Side-chain substitutions in a minibinder designed against AcpXL

The target was the acyl carrier protein AcpXL from Luteibacter.

Target sequence: MNVSPLADHVGEQIIAIVARQTHVEPASLVPEATLKDLGISSLDAIELIFELEEHFDIHFPDEGANFESDSVGHLISAVQAALTAQSGHTGTVV

Starting binder sequence: SLSLREQAKAVPRVEKRVRWYYAFFKEAAAAGDKELLRSLLVVLKRFFGEVERMMEEFPYFRGTLAKARDGVAYIISLTEEALA

Predicted starting complex, target first:
Amino acid sequence: MNVSPLADHVGEQIIAIVARQTHVEPASLVPEATLKDLGISSLDAIELIFELEEHFDIHFPDEGANFESDSVGHLISAVQAALTAQSGHTGTVV
Amino acid sequence: SLSLREQAKAVPRVEKRVRWYYAFFKEAAAAGDKELLRSLLVVLKRFFGEVERMMEEFPYFRGTLAKARDGVAYIISLTEEALA
């Protein structure tokens, strides 16, 4: 059983965290929007990344602190990939 | 209270944060961007308190966390000097 609905909840959690941390409207957080286009400064992006790492208990690479050019969709994908790599789960399971 | 294994995962995250704040400081200071430096100072002071709280809650890692706290204090002093 246990096709994971975590991926759907993860995306929703990421949107909520981003909106809360950066004070942008959740509806503006479309996949193609970059953090820079949303008015999220490089410092705000750093803070967001550490909030995501703490919330999801994941690690992003230590290289580069300039995430403002990344899209919301890329950020969501990066979190999901980090969760998969660290959990060892295989499409598990709610 | 977290297990020692869970605490051990949090410590590298703190160390990475110190490195990223220092890199951000260097870039903002080189650009002469005092507004970014002011924003960084607020973040650094909040983080300093977080690390001190972690030192109280994670006594096994207190020595390592104290080094991180001292690193944050150093970046604070650099940031304040750049804003002076």
């Amino acid at each position: 059983m246990n096709v994971s609905p975590l991926a759907d909840h993860v995306g929703e959690q990421i949107i909520a965290i981003v909106a809360r941390q950066t004070h942008v409207e959740p509806a503006s957080l479309v996949p193609e929007a970059t953090l820079k286009d949303l008015g999220i400064s490089s410092l705000d992006a750093i803070e967001l990344i550490f909030e995501l790492e703490e919330h999801f208990d994941i690690h992003f690479p230590d290289e580069g602190a300039n995430f403002e050019s990344d899209s919301v969709g890329h950020l969501i994908s990066a979190v999901q990939a980090a969760l998969t790599a660290q959990s060892g789960h295989t499409g598990t399971v709610v | 209270s977290l297990s020692l294994r869970e605490q051990a995962k949090a410590v590298p995250r703190v160390e990475k944060r110190v490195r990223w704040y220092y890199a951000f400081f260097k870039e903002a200071a080189a650009a002469g961007d005092k507004e970014l430096l002011r924003s960084l100072l607020v973040v650094l002071k909040r983080f300093f308190g977080e690390v001190e709280r972690m030192m109280e809650e994670f006594p096994y890692f207190r020595g390592t966390l104290a080094k991180a706290r001292d690193g944050v204090a150093y970046i604070i002093s650099l940031t304040e000097e750049a804003l002076a």

All structures and effects on binding were predicted by computation rather than measured.

1. The starting binder served as the first working design. Tyr21Ala removed a ring on its helix 1 that lay against target Glu47 and hydrogen-bonded to it. The predicted effect on binding was a severe impairment. No reliable complex emerged, suggesting that the hydrogen bond, the packing or both were important, since a methyl group could replace neither. Tyr21 was retained.

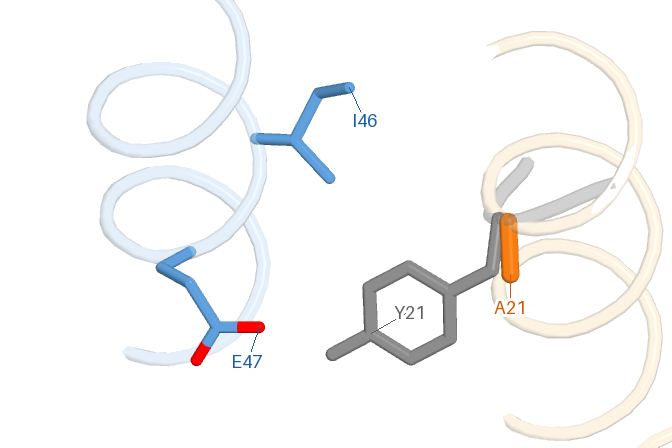
Tyr21Ala is shown with the old side chain in gray, the new one in orange, and target Ile46 and Glu47 in blue. These views use one predicted model apiece and draw its polar contacts as dashes; the text follows the consensus of the predictions, so the two can differ.

2. Lys16Ile replaced a helix 1 lysine that touched target Phe50 and Asp62, formed a salt bridge with Glu53, and hydrogen-bonded to the Phe60 backbone. In this mutant, the modelled interaction was weakened. Isoleucine touched only target Asp62. Binder Arg13 shifted toward target Glu53, His59 and Phe60, while salt bridges to target Asp57 and Asp62 disappeared. A branched hydrocarbon probably could not stand in for the charged amine, and Lys16 stayed.

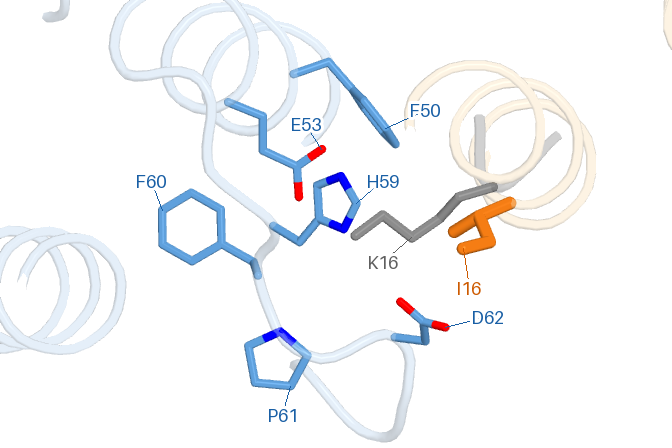
Lys16Ile is shown with target Phe50, Glu53, Phe60 and Asp62.

3. Arg19His and Leu40Gln were made together. On helix 1, Arg19 had formed a salt bridge with target Asp62; on helix 2, Leu40 had grazed target Leu43. The mutant's predicted grip loosened greatly, and its placement became uncertain. The shorter, mostly neutral histidine may have lost the ion pair, or glutamine may have disturbed nonpolar packing. Neither substitution was kept.

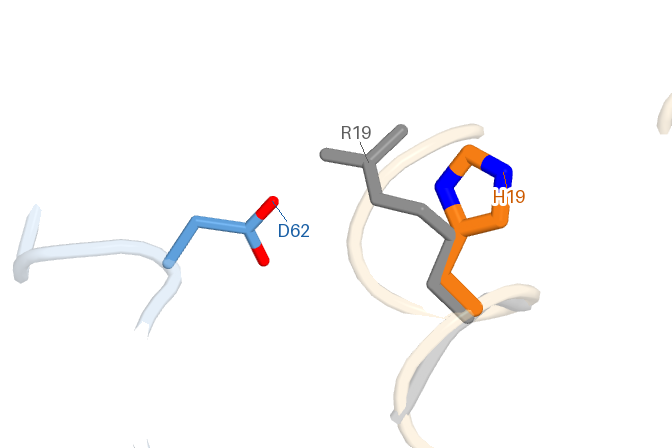
Arg19His is shown near target Asp62, with the mutant overlaid on the working design's pose.

4. Consider Lys16Gln, which put a neutral amide in place of the amine that reached target Glu53 and the Phe60 backbone. It was predicted to hurt binding. Glutamine preserved the backbone hydrogen bond, touched target Phe50 and His59, and hydrogen-bonded to Asp62, while binder Tyr21 gained contact with target Leu43. These contacts apparently did not repay the lost salt bridge, so lysine remained.

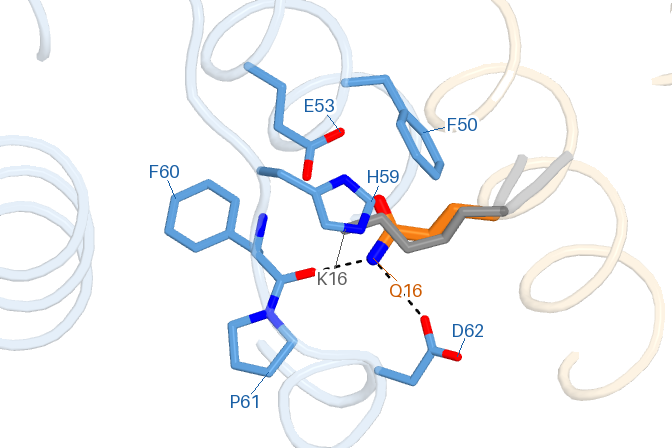
Lys16Gln is shown among target Phe50, Glu53, His59, Phe60 and Asp62.

5. Tyr21Trp and Leu40His changed the binder's hydrogen-bonding partner for target Glu47 and its glancing contact with target Leu43. The resulting protein was predicted to be a far looser binder than the working design, and it could not be placed with confidence. Tryptophan lacks the tyrosine hydroxyl, and histidine is more polar than leucine. Either difference might have been responsible, and both substitutions were discarded.

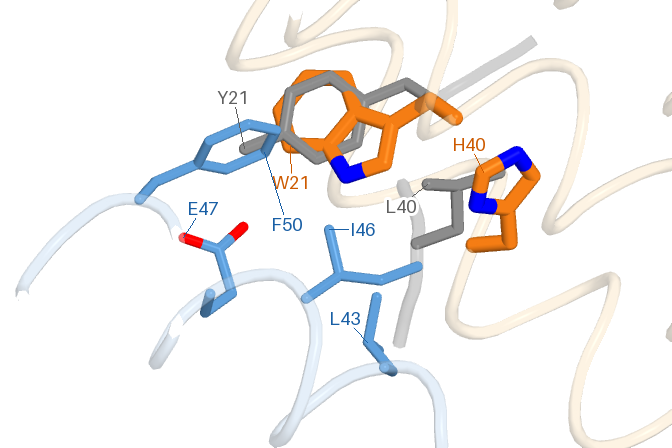
Tyr21Trp and Leu40His are shown with target Leu43, Ile46, Glu47 and Phe50.

6. Lys34Tyr altered a helix 2 residue that had no persistent contact with the target. The computed effect on binding was a probable wash. Tyrosine made no lasting contact either, so exchanging a charge for a ring presumably mattered little away from the interface. The working design was unchanged.

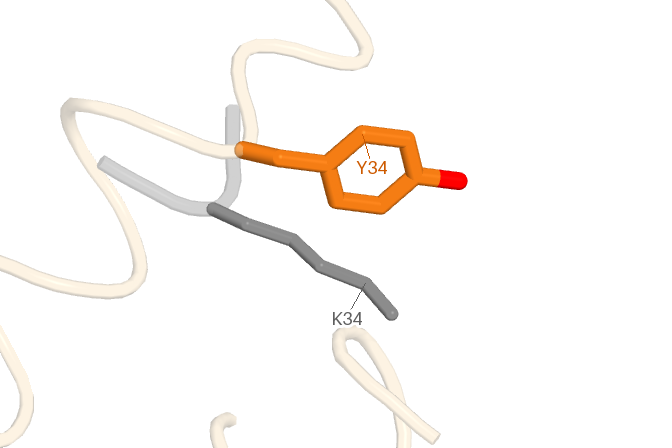
Lys34Tyr is shown with no target residue near enough to draw.

7. Lys16Met placed an unbranched, uncharged side chain where lysine had lain against target Phe50 and paired with Glu53. In this mutant, the predicted interaction was weakened. No dependable structure was available to explain why, but methionine approximates the shape of lysine, so the missing amine was again the likely cause. The substitution was dropped.

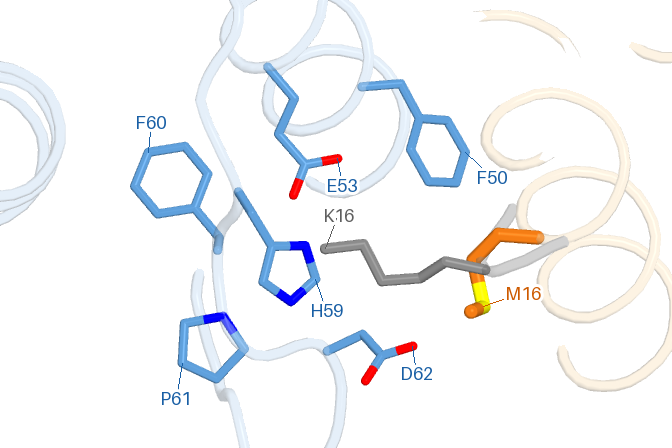
Lys16Met is shown beside target Phe50, Glu53, Phe60 and Asp62.

8. Arg17His and Arg19Glu replaced two helix 1 arginines. The first had paired with target Glu47 and rested on Phe50, and the second had paired with target Asp62. The modelled grip loosened sharply, leaving no well-defined binding position. Removing positive charge and adding a carboxylate opposite an acidic surface was plausibly unfavorable, although each substitution's share was unknown. Both arginines stayed.

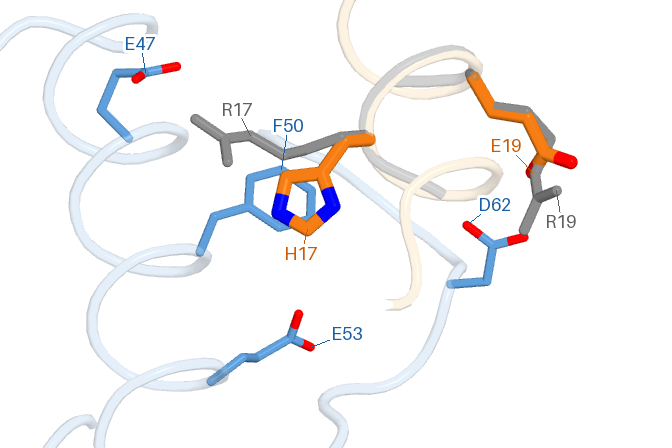
Arg17His and Arg19Glu are overlaid on the working design's pose, with target Glu47, Phe50, Glu53 and Asp62.

9. Take Arg13His, at a helix 1 position where arginine touched target Glu53 and formed a salt bridge with Asp57. It hurt predicted binding. Histidine lay against target Glu53 and His59 but made no salt bridge, and binder Lys16 lost contact with target Phe50. The imidazole probably lacked the reach and charge suited to this acidic patch, and it was not adopted.

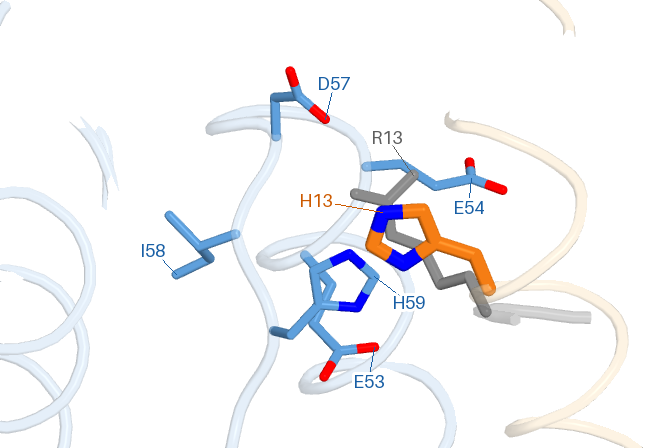
Arg13His is shown with target Glu53, Glu54, Asp57 and His59.

10. Under evaluation next was Arg13Tyr, which exchanged the same partner of target Asp57 for a phenol. The mutant was computed to bind more loosely than the working design. Tyrosine touched target Glu53, Glu54 and His59 and hydrogen-bonded to Asp57 and the backbones of Glu53 and Ile58. Binder Tyr21 reached target Phe50, but binder Trp20 lost its contacts with target Phe67 and the Asp62 backbone. Extra neutral contacts seemingly could not offset these losses and the missing charge, so Arg13 was kept.

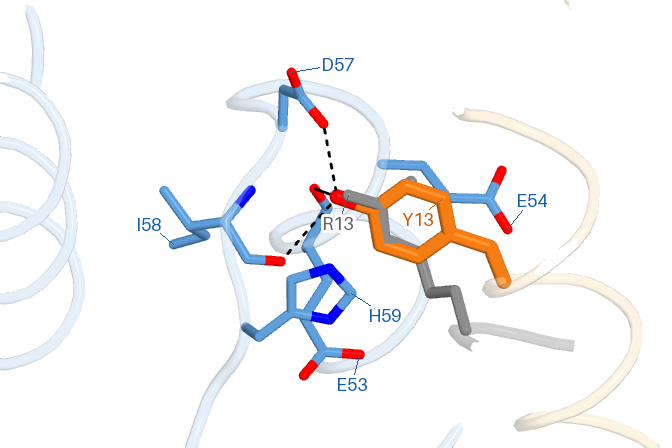
Arg13Tyr is shown with target Glu53, Glu54, Asp57, Ile58 and His59.

11. Trp20Asp removed a helix 1 indole that contacted target Ile46, Ile49, Phe50 and Phe67 and hydrogen-bonded to both the side chain and backbone of Asp62. The prediction for binding was a large impairment, with no trustworthy arrangement of the complex. Aspartate would have put a negative charge against a hydrophobic patch and next to another carboxylate, probably incurring both desolvation and repulsion. It was rejected.

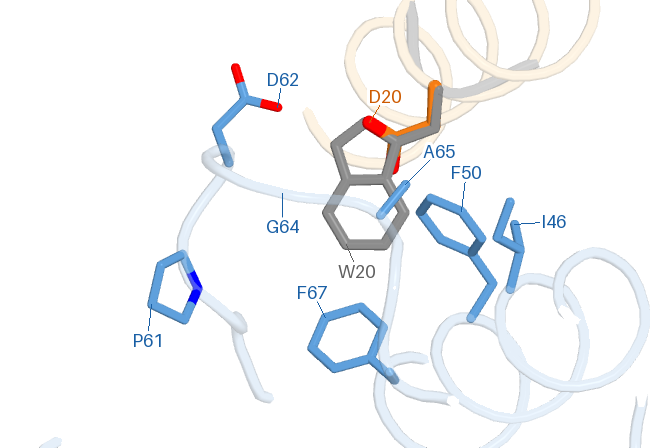
Trp20Asp is overlaid on the working design's pose, near target Ile46, Phe50, Asp62 and Phe67.

12. Val43Gly deleted a side chain on binder helix 2 that rested against target Leu43. In this mutant, the computed interaction was weakened. Glycine only brushed target Glu47. Binder Arg46 gained a salt bridge to that glutamate, while binder Trp20 lost its hydrogen bond to the target Asp62 backbone. Lost hydrophobic contact, perhaps with glycine's tendency to destabilize helices, was the likely cost. Val43 remained.

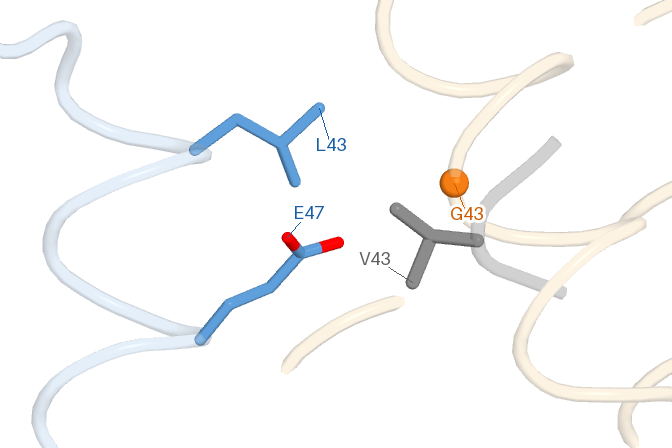
Val43Gly is shown opposite target Leu43 and Glu47.

13. Arg17Leu and Trp20Tyr changed two binder residues that touched target Phe50. The arginine had also paired with target Glu47, and the tryptophan had covered the adjoining hydrophobic patch. The predicted grip became much looser, and no convincing complex was found. Loss of charge at position 17, a poorly fitting ring at position 20, or both could have contributed. The pair was set aside.

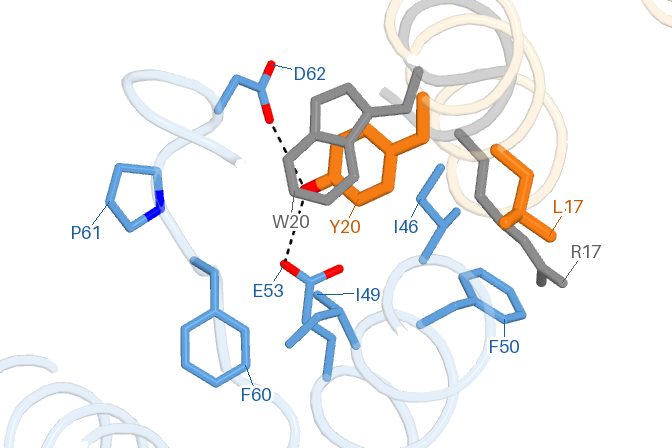
Trp20Tyr and Arg17Leu are shown with target Ile46, Ile49, Phe50, Glu53 and Asp62.

14. Consider Leu40Tyr, which enlarged the helix 2 residue that skimmed target Leu43. It was predicted to hurt binding badly, and the binding geometry was left unresolved. So slight an original contact did not explain so large a loss. Leucine may have helped the binder's helices fit together in a space unsuited to a phenol. It was retained.

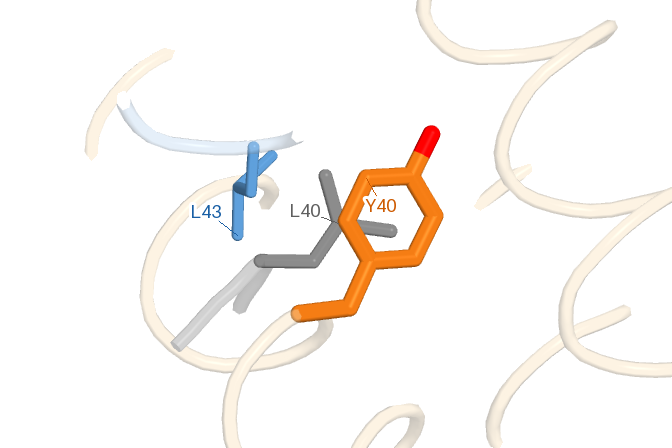
Leu40Tyr is shown next to target Leu43.

15. Arg19His and Leu40Trp were evaluated together, replacing the binder's salt bridge partner for target Asp62 and its light contact with target Leu43. The mutant was expected to be a much looser binder than the working design, and its position on the target was uncertain. Given mutant 14, a bulky ring at position 40 might have sufficed, although histidine could have added to the loss. Neither was carried forward.

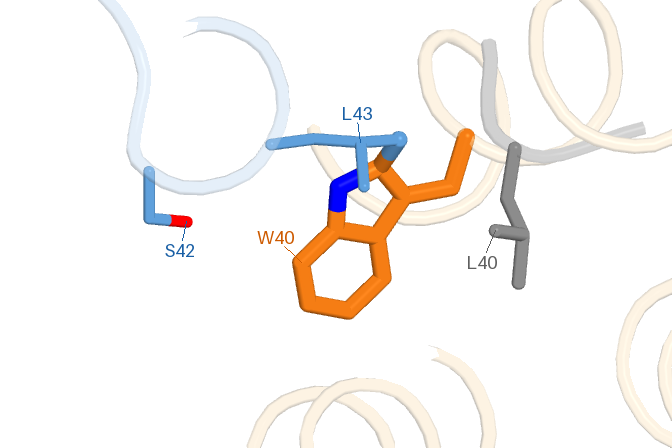
Leu40Trp is shown with target Ser42 and Leu43.

16. Pro12Lys and Arg17Ala both fell on helix 1, where proline had scarcely reached target His59 and arginine had engaged target Glu47 and Phe50. The computed result for binding was a major impairment, without a reliable model of the complex. Truncating residue 17 may have removed packing and charge that a lysine elsewhere could not restore, but an effect of replacing proline could not be excluded. Both substitutions were dropped.

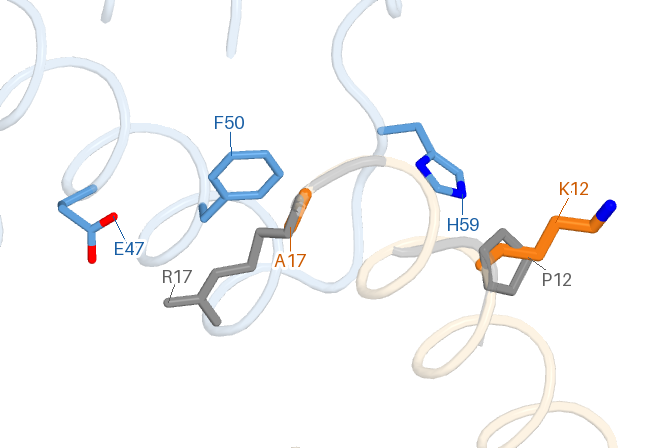
Pro12Lys and Arg17Ala are overlaid on the working design's pose, with target Glu47, Phe50 and His59.

17. Arg19Tyr and Leu40Tyr placed phenols at the binder positions that had paired with target Asp62 and grazed target Leu43. In this mutant, the predicted interaction was greatly weakened, and no clear binding mode emerged. Leu40Tyr alone had already caused a large loss, so the result revealed little about position 19 except that tyrosine there provided no rescue. The working design stood.

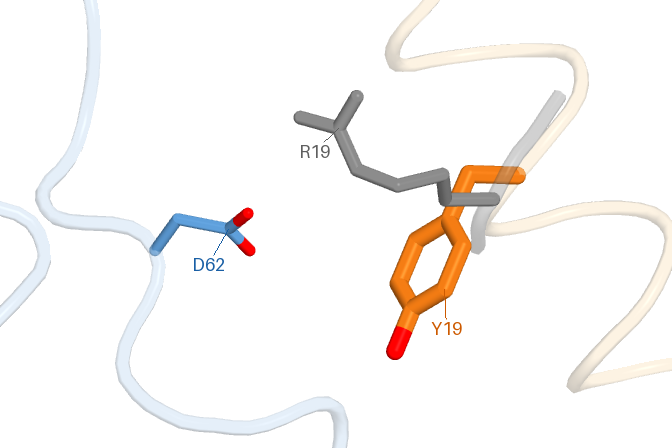
Arg19Tyr is shown beside target Asp62.

18. Arg17Lys exchanged one basic side chain for another where the binder formed a salt bridge with target Glu47 and leaned on Phe50. The mutant's predicted grip tightened. Lysine kept the Phe50 contact but not the salt bridge. Binder Tyr21 gained contact with target Phe50 as binder Lys16 lost it, and binder Arg13 shifted its packing from target Glu53 to Glu54. Binder Trp20 also lost its hydrogen bond to the target Asp62 backbone. These mixed changes offered no clear explanation, though the slimmer lysine may have let its neighbors settle while preserving positive charge. This mutant became the working design.

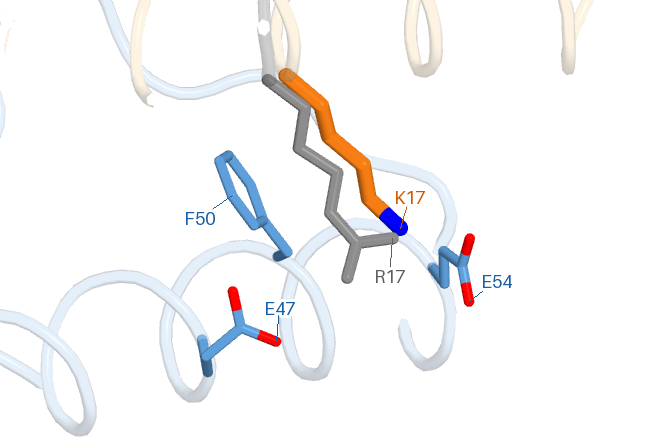
Arg17Lys is shown with target Glu47, Phe50 and Glu54.

19. Finally, consider Val14Ala and Trp20Val, made on helix 1 of the design carrying Lys17. Val14 had no consistent target contact, whereas Trp20 now touched target Ile49 and Phe50 and hydrogen-bonded to Asp62. The pair was predicted to help binding. Ala14 likewise made no regular contact, and Val20 sat against target Ile46, Phe50 and Asp62 without the hydrogen bond. Binder Lys16 regained target Phe50, while binder Arg13 lost a hydrogen bond to the target Glu53 backbone. A compact hydrophobic residue may have seated the helix better, and alanine may have stabilized it, but their contributions were not separated. Both were carried forward.

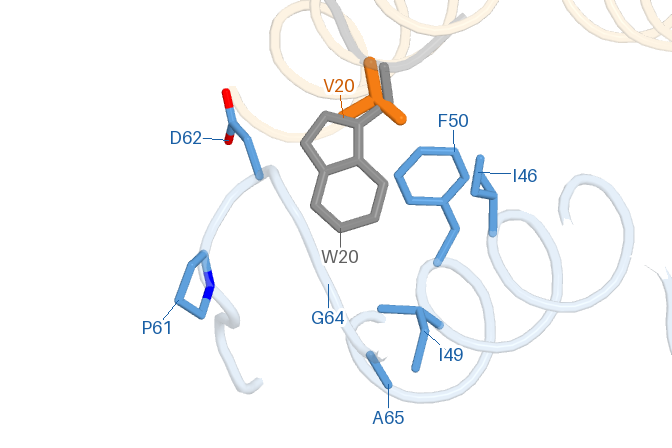
Trp20Val is shown with target Ile46, Ile49, Phe50 and Asp62.

The best design overall combined Val14Ala, Arg17Lys and Trp20Val. It had a confidently modelled interface and was predicted to bind far better than the starting protein.

Final binder sequence: SLSLREQAKAVPRAEKKVRVYYAFFKEAAAAGDKELLRSLLVVLKRFFGEVERMMEEFPYFRGTLAKARDGVAYIISLTEEALA

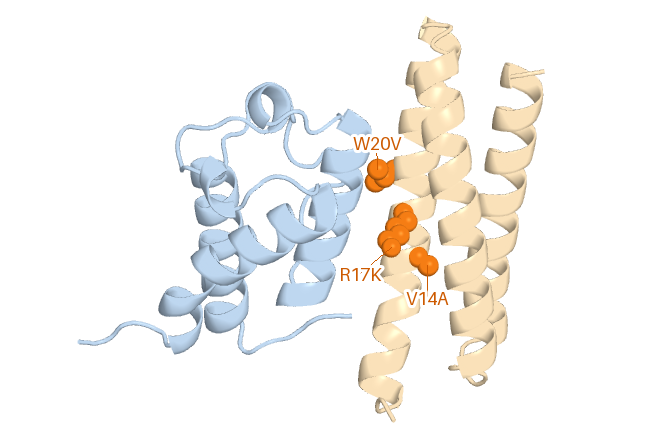
The final complex is shown with the target in pale blue, the binder in pale orange, and the side chains changed by Val14Ala, Arg17Lys and Trp20Val as orange spheres.

Against AcpXL, the predictions favored a helix that met the target's acidic residues with long, positively charged side chains. Binder Lys9 and Arg13 paired with target Asp57, binder Lys16 with target Glu53, and binder Arg19 with target Asp62. From helix 2, Arg46 added a bridge to target Glu47. The evidence for charge was clearest at positions 13 and 16, where every neutral replacement fared worse. At position 17, lysine was preferred to arginine even without a salt bridge.

The predictions also favored nonpolar cover for target Leu43, Ile46 and Phe50. The binder supplied it through Val20, Phe24, Val43 and the ring of Tyr21, a residue that also hydrogen-bonded to target Glu47. Position 20 did not need a large ring, at least alongside Ala14 and Lys17. The changes to avoid in the binder were neutralizing position 13 or 16, placing an acid at position 20, stripping the side chain from position 21 or 43, and replacing Leu40 with a bulky aromatic residue.